Engineer: The target is the protein component of bacterial ribonuclease P: MLKKGLRLRKKEDFDRVFRSGKPLFFNEIGCRYLEGGSSLRLGFSFSKKHLPLAVDRNRLRRVLSEAFFQLKEEWPEHGDIIFFTVKKPKKTDMTTGRAIIRSLFEQIKKSQKAKQL

The starting binder is this nanobody: EVQLVESGGGVVQPGRSLRLSCAASGFTEDTILESWVRQAPGKGLEWIGDIDKSGKTRYNPSLKSLVTISRDDSTNTLYLQMNSLRAEDTAIYYCAKLESSPDGMTPLWGKGTLVTVSS

Structure prediction before any mutation:
Amino acid sequence: MLKKGLRLRKKEDFDRVFRSGKPLFFNEIGCRYLEGGSSLRLGFSFSKKHLPLAVDRNRLRRVLSEAFFQLKEEWPEHGDIIFFTVKKPKKTDMTTGRAIIRSLFEQIKKSQKAKQL
Amino acid sequence: EVQLVESGGGVVQPGRSLRLSCAASGFTEDTILESWVRQAPGKGLEWIGDIDKSGKTRYNPSLKSLVTISRDDSTNTLYLQMNSLRAEDTAIYYCAKLESSPDGMTPLWGKGTLVTVSS
Repeated sequence: MLKKGLRLRKKEDFDRVFRSGKPLFFNEIGCRYLEGGSSLRLGFSFSKKHLPLAVDRNRLRRVLSEAFFQLKEEWPEHGDIIFFTVKKPKKTDMTTGRAIIRSLFEQIKKSQKAKQL
Repeated sequence: EVQLVESGGGVVQPGRSLRLSCAASGFTEDTILESWVRQAPGKGLEWIGDIDKSGKTRYNPSLKSLVTISRDDSTNTLYLQMNSLRAEDTAIYYCAKLESSPDGMTPLWGKGTLVTVSS
């Protein structure tokens, strides 16, 4: 699980990221990314429609969290990121989790570099 | 329970305009943001833009000159106006609504409507 300092926790922070964050997608998973702050924070918001069982939502959260830590060299420098489901995921294994994290973080960093131009 | 239904898709010639609609079946009290997203054949999802409850819009910079998002609050209908359509705009167009849930914000997705831009 994510350490306390890396976790988005407050409802108002979640609402702000959902309202103002840029949506990015990879297969069945998306994220909203809001630039800002001095640190990186992650949140999760998986639909009960897509994953009705809590054990499946918890498994996806654990897979993405572990993939996040395995890919530390690929982290964006800062910002708030909320992961969500676009539709029911086909697989929730670590290979899929790493692919999701790598792709979404690449898109985030590409967006950051484009803004610098 | 709540279902989003897009309409207005079809075959259209390049250079023409098209307006898509999205209506919800059932009541959505906690919708805070409404969005349009598309998927061209063989490609991933692409965000087009969104509109919040105050009517403030945001657009994908690559599309902003071609699209306009609006909402009719009295009918709870979301619209996407597309102008100067090109073959590359051929895609399935989805509407999405962000809904509040006990676990946070969750987008609801429609089934999509196909737009084919063909000469």

How does it sit?

Analyst: Every structure and outcome here is computed from a model of the interface, not measured. Numbering is sequential along each chain, with no antibody scheme.

The binder's framework residues V37, L45 and W109 gather around target F25, while W47 covers target P23. In CDR3, L98 and M105 meet target F18, on a helix, and P107 rests on target F84, on a strand. R58 in CDR2 reaches the end of that helix.

Engineer: What does I32Y/T106H do?

Analyst: Binder I32, in CDR1, touches target R19, and T106, in CDR3, touches target S47. Predicted binding is essentially unchanged, so the start remains our reference, the design each variant builds on. The larger rings keep those partners and H106 adds target S45, but binder R58 stops packing against target S20, perhaps offsetting the gain.

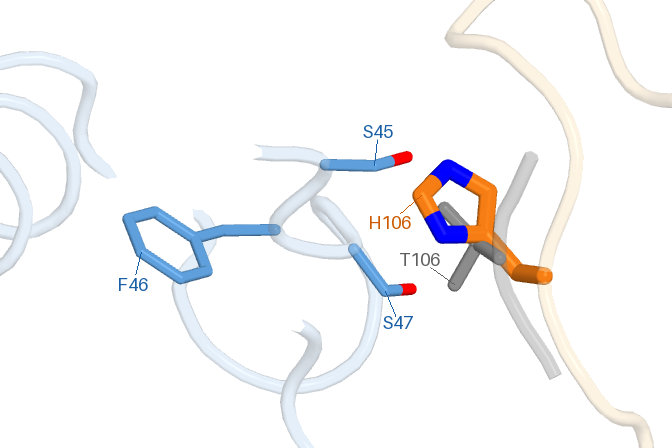
T106H beside target S45 and S47, with the old side chain gray, the new one orange and target residues blue. The close-ups each come from a single predicted structure, whose polar contacts are dashed; the text goes by what most predictions agree on, which may be fewer bonds.

Engineer: And I32L/D103Y?

Analyst: Binder I32 leans on target R19, while D103 in CDR3 only grazes target K48. This variant is predicted to bind worse. It has no reliable placement, so contacts cannot show which mutation is responsible.

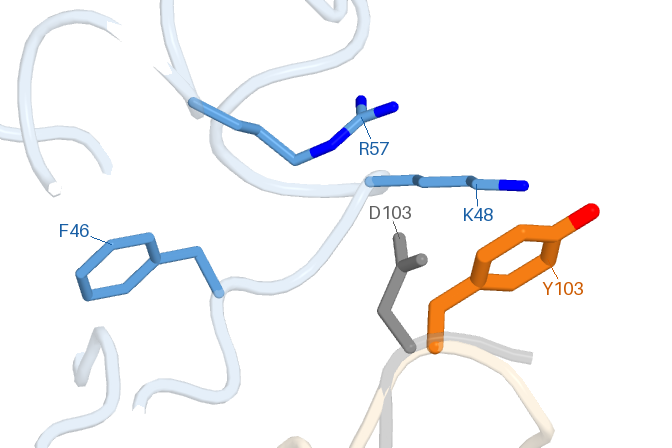
D103Y near target F46, K48 and R57, with the variant overlaid on the earlier pose.

Engineer: What about R58Y/M105L?

Analyst: Binder R58 hydrogen-bonds to the backbone of target S20 and G21. M105 lies against target D15 and F18, and its backbone bonds to target S45. The predicted effect is negative, and the binding geometry is uncertain. Tyrosine may be unable to replace arginine's spread of hydrogen-bond donors, though M105L could also contribute.

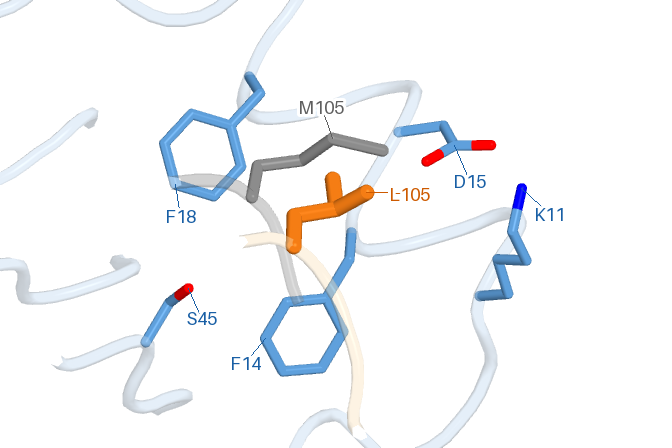
M105L among target K11, F14, D15, F18 and S45.

Engineer: How does M105R/P107L fare?

Analyst: It replaces the binder's methionine beside target D15 and F18 and its proline on target F84. Predicted affinity increases greatly, making this the reference. R105 keeps the contact with target F18 and forms a salt bridge with D15, which plausibly outweighs repulsion from the target's nearby K11. L107 only brushes target H50, F84, T85 and V86, and binder D103 now packs against target K48. The salt bridge is an appealing explanation, but neither mutation appears alone.

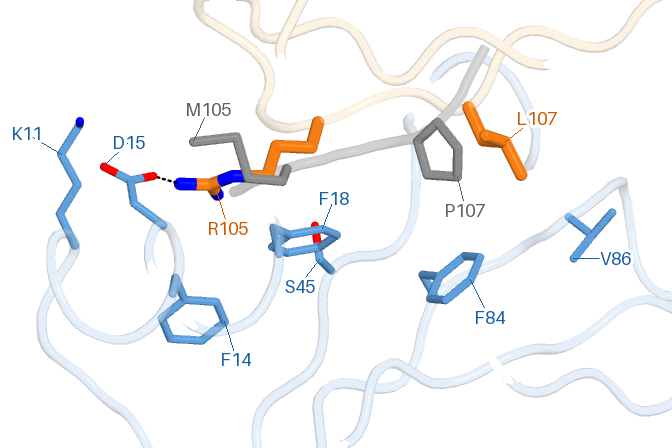
M105R/P107L with target K11, D15, F18, F84 and V86.

Engineer: From there, what does R58L/R105V do?

Analyst: Binder R58 bonds to the target backbone at S20 and G21, and R105 pairs with target D15. The variant falls far behind in the prediction, with no dependable pose. Hydrocarbon side chains can supply neither hydrogen bonds nor a salt bridge, which probably accounts for the loss.

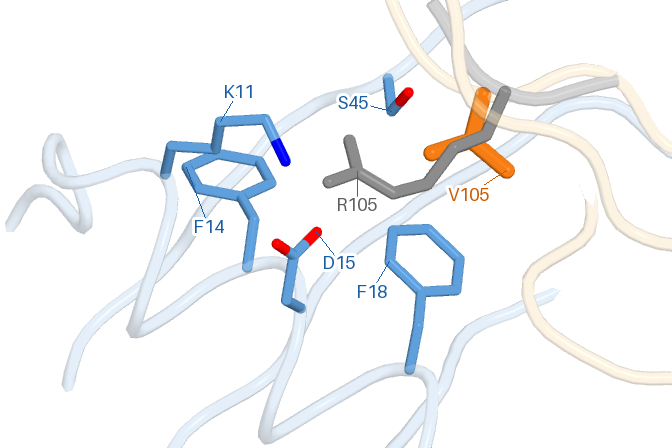
R105V beside target K11, F14, D15 and F18.

Engineer: And R58I/D103F?

Analyst: Binder R58 holds the end of the target helix, while D103 makes a salt bridge with target K48. These mutations are predicted to diminish binding. I58 just skims target R19, F103 finds no lasting partner, and binder R105 loses its packing on target F18. A new salt bridge from binder D50 to target R32 apparently cannot make up for the polar contacts removed.

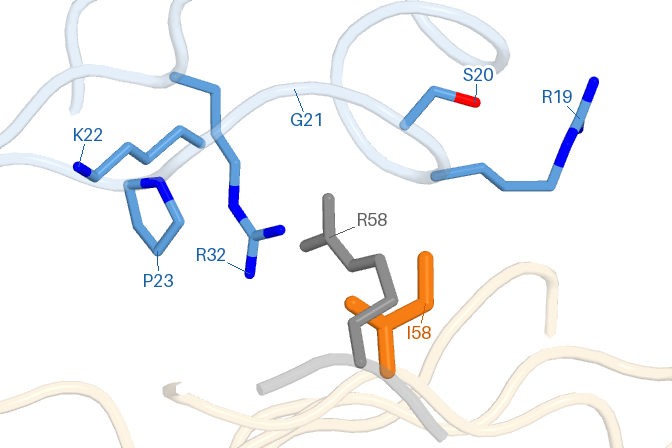
R58I near target R19, S20, G21 and R32.

Engineer: What happens with L33F/G104A?

Analyst: Binder L33, in CDR1, touches target R19, and G104, in CDR3, has no regular partner. The variant is predicted to bind better and becomes the reference. F33 spans target F18, R19 and R32, while A104 still makes no steady contact. An aromatic ring may suit this spot because it can pack against both another ring and arginine's flat end.

The pose also shifts, which complicates assigning credit. Binder D50 pairs with target R32, R58 bonds to the backbone of target R19, and R105 trades packing on target F18 for K11. Binder D103 stops packing on target K48.

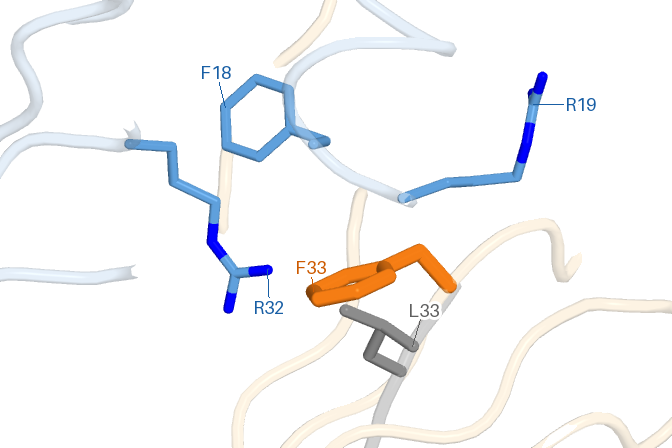
L33F with target F18, R19 and R32.

Engineer: How about S35F/S101G?

Analyst: Both binder serines make only glancing contact, S35 in CDR1 with target R32 and S101 in CDR3 with target K11. The predicted effect is positive, and both mutations join the reference. F35 packs against target F18, and the backbone of G101 hydrogen-bonds to target K11. Binder R58 gains a bond to the backbone of target F18, while R105 loses its backbone bond to target S45. The new ring probably buries more nonpolar surface, and glycine may let the loop bend closer.

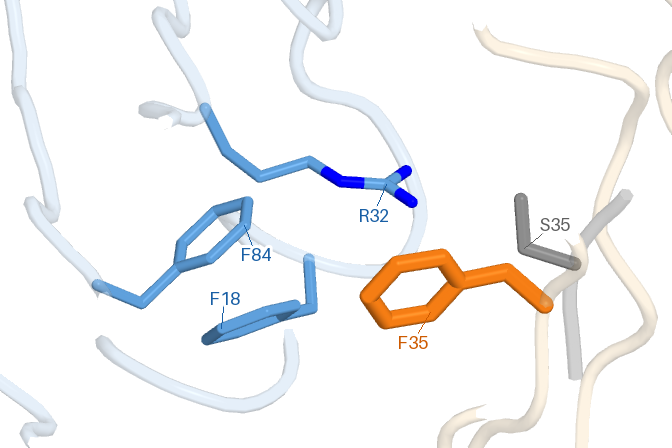
S35F with target F18, R32 and F84.

Engineer: What does F35H/R58T do?

Analyst: Binder F35 rests on target F18, and R58 bonds along the target backbone from F18 to G21. Predicted affinity decreases sharply, and no convincing pose emerges. Histidine is more polar than phenylalanine, and threonine lacks arginine's reach, so either could loosen the hold on the helix.

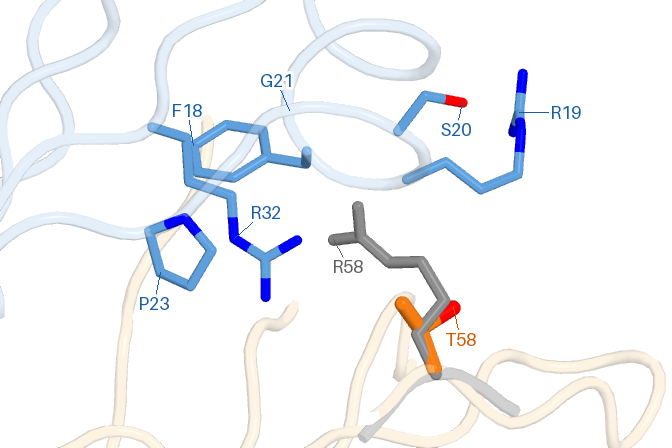
R58T beside target F18, R19, S20 and G21.

Engineer: And F33D/P102E?

Analyst: Binder F33 lies against target F18, R19 and R32, and the backbone of P102 bonds to target K11. This variant is predicted to bind much worse. Its placement is unresolved, but acids near basic target residues seem a poor exchange for the ring's packing and proline's rigidity.

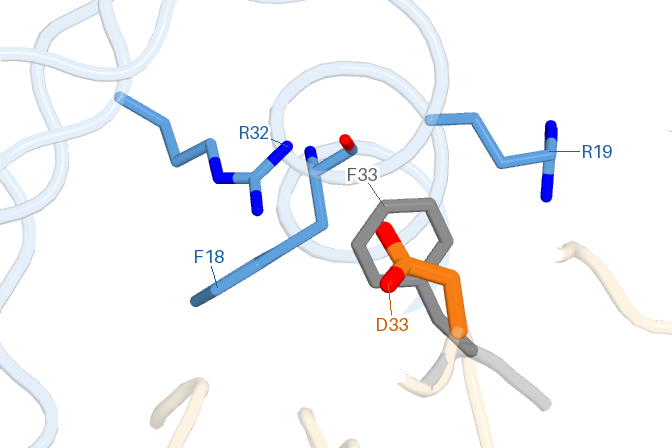
F33D near target F18, R19 and R32, with the variant overlaid on the earlier pose.

Engineer: What about L98M/R105W?

Analyst: Binder L98 touches target F18, while R105 lies along target K11, F14 and D15, pairing with the aspartate. The predicted effect is strongly negative, with no trustworthy geometry to inspect. Tryptophan removes the charge and adds rigid bulk, a likely cost, though the methionine may share the blame.

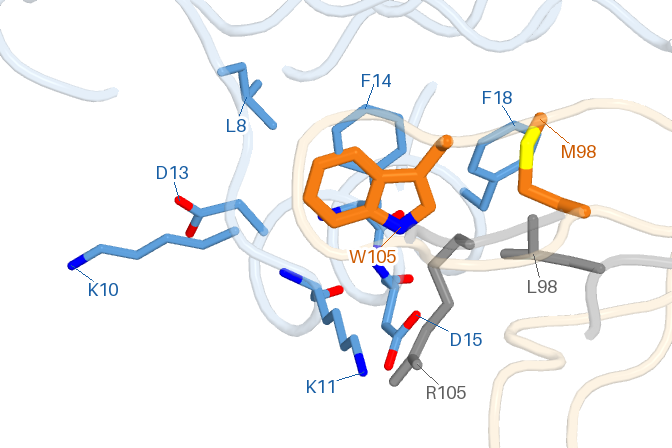
L98M/R105W near target K11, F14, D15 and F18, with the variant overlaid on the earlier pose.

Engineer: How does I32V/F33Y compare?

Analyst: Binder I32 now touches target D15, and F33 sits among target F18, R19 and R32. The pair comes out far behind in the prediction and lacks a clear pose. Both mutations are conservative, yet tyrosine's hydroxyl might fit poorly, or the shorter valine might give up useful packing.

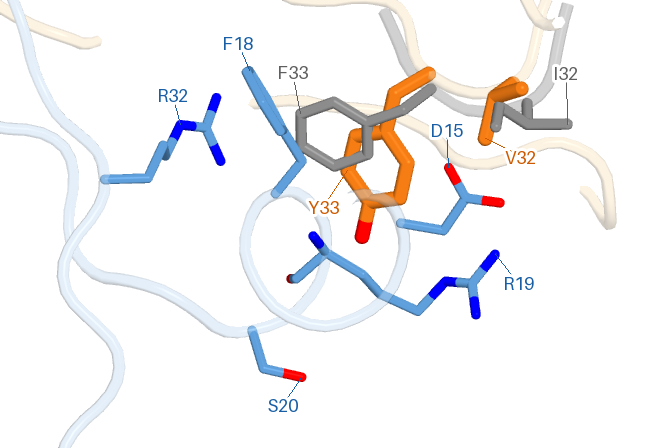
I32V/F33Y with target D15, F18, R19 and R32.

Engineer: And F33L/L107E?

Analyst: Binder F33 contacts target F18, R19 and R32, and L107 now packs against target F18 and F84. The mutations are predicted to diminish binding greatly. In a shifted pose, E107 keeps target F84 and forms a salt bridge with target R32, and binder D103 pairs with target K48. However, L33 retains only target R19, and binder positions 33, 35 and 107 all lose target F18. Framework contacts from Q39 to target K87 and W47 to target F25 go too. The added salt bridges appear to be worth less than the lost packing.

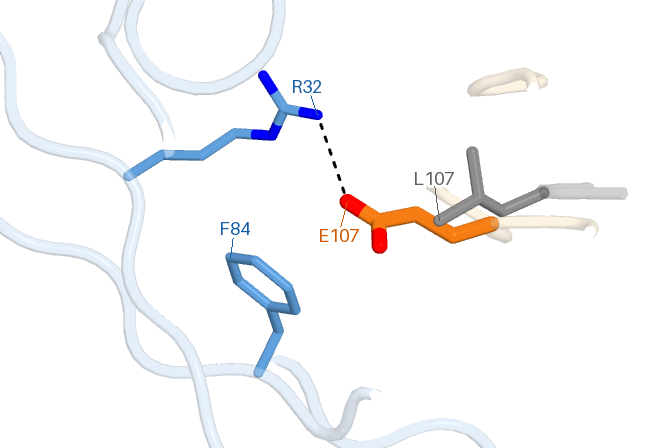
L107E near target R32 and F84, with the old binder overlaid on the new pose.

Engineer: What does F33M/L98V do?

Analyst: Both binder residues touch target F18, with F33 also meeting target R19 and R32. Predicted affinity decreases steeply. M33 and V98 still reach target F18, and M33 keeps target R32 but loses R19. Binder F35 and R58 lose their contacts with target F18, and gains elsewhere, including hydrogen bonds to target K11 and K49, do not compensate. This suggests that shape matters here as well as hydrophobicity.

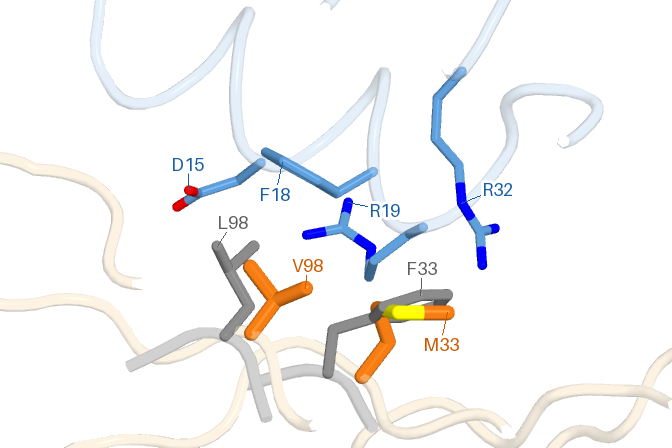
F33M/L98V with target D15, F18, R19 and R32.

Engineer: What about E29S/D30N?

Analyst: Neither of these binder CDR1 residues touches the target consistently. The mutations are predicted to boost binding, so the variant becomes the reference. S29 and N30 make no steady contact either, while packing is lost between binder Y94 and target K87 and between binder R105 and target D15, although that salt bridge remains. The contacts do not explain the gain.

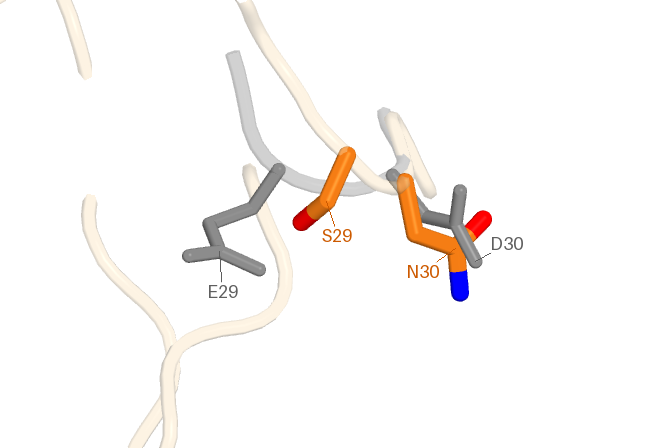
E29S/D30N, with no target residue near enough to draw.

Engineer: And F33W/L107V?

Analyst: Binder F33 packs against target F18, R19 and R32, and L107 against target F18 and F84. The variant is predicted to bind far worse, and its position is uncertain. Tryptophan may crowd its site, or valine may be too short to bridge the target's rings.

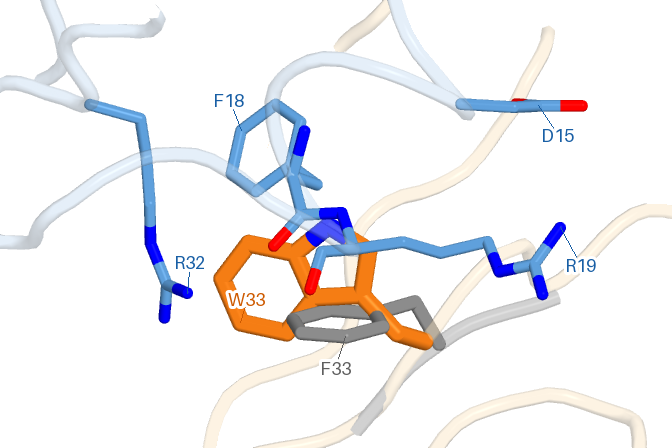
F33W near target F18, R19 and R32, with the variant overlaid on the earlier pose.

Engineer: Which design is best overall?

Analyst: The one carrying E29S/D30N/L33F/S35F/S101G/G104A/M105R/P107L, which has a confidently modelled interface and is predicted to bind far better than the start: EVQLVESGGGVVQPGRSLRLSCAASGFTSNTIFEFWVRQAPGKGLEWIGDIDKSGKTRYNPSLKSLVTISRDDSTNTLYLQMNSLRAEDTAIYYCAKLESGPDARTLLWGKGTLVTVSS

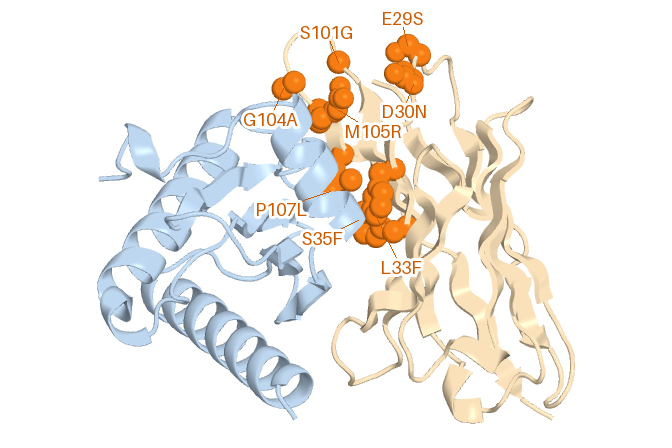
The final complex, with the target pale blue, the binder pale orange and the side chains that differ from the start as orange spheres.

Engineer: What does this target want from a binder?

Analyst: The predictions favor a nonpolar cluster around target F18, with phenylalanines at binder positions 33 and 35 and leucines at 98 and 107. They also favor arginine at binder 58, bonding to the backbone at the helix end, and at 105, pairing with target D15. Binder D50 and D52 pair with target R32 and R19 respectively, and the G101 backbone bonds to target K11. Hydrophobic framework residues V37, L45, W47 and W109 cover the target's P23, F25, F84 and V86 patch.

Avoid trading that packing for extra charge pairs, or replacing either arginine. Every variant that replaces binder F33, even with another aromatic, is predicted to bind much worse. Because the mutations come in pairs, each preference at a single position remains an inference.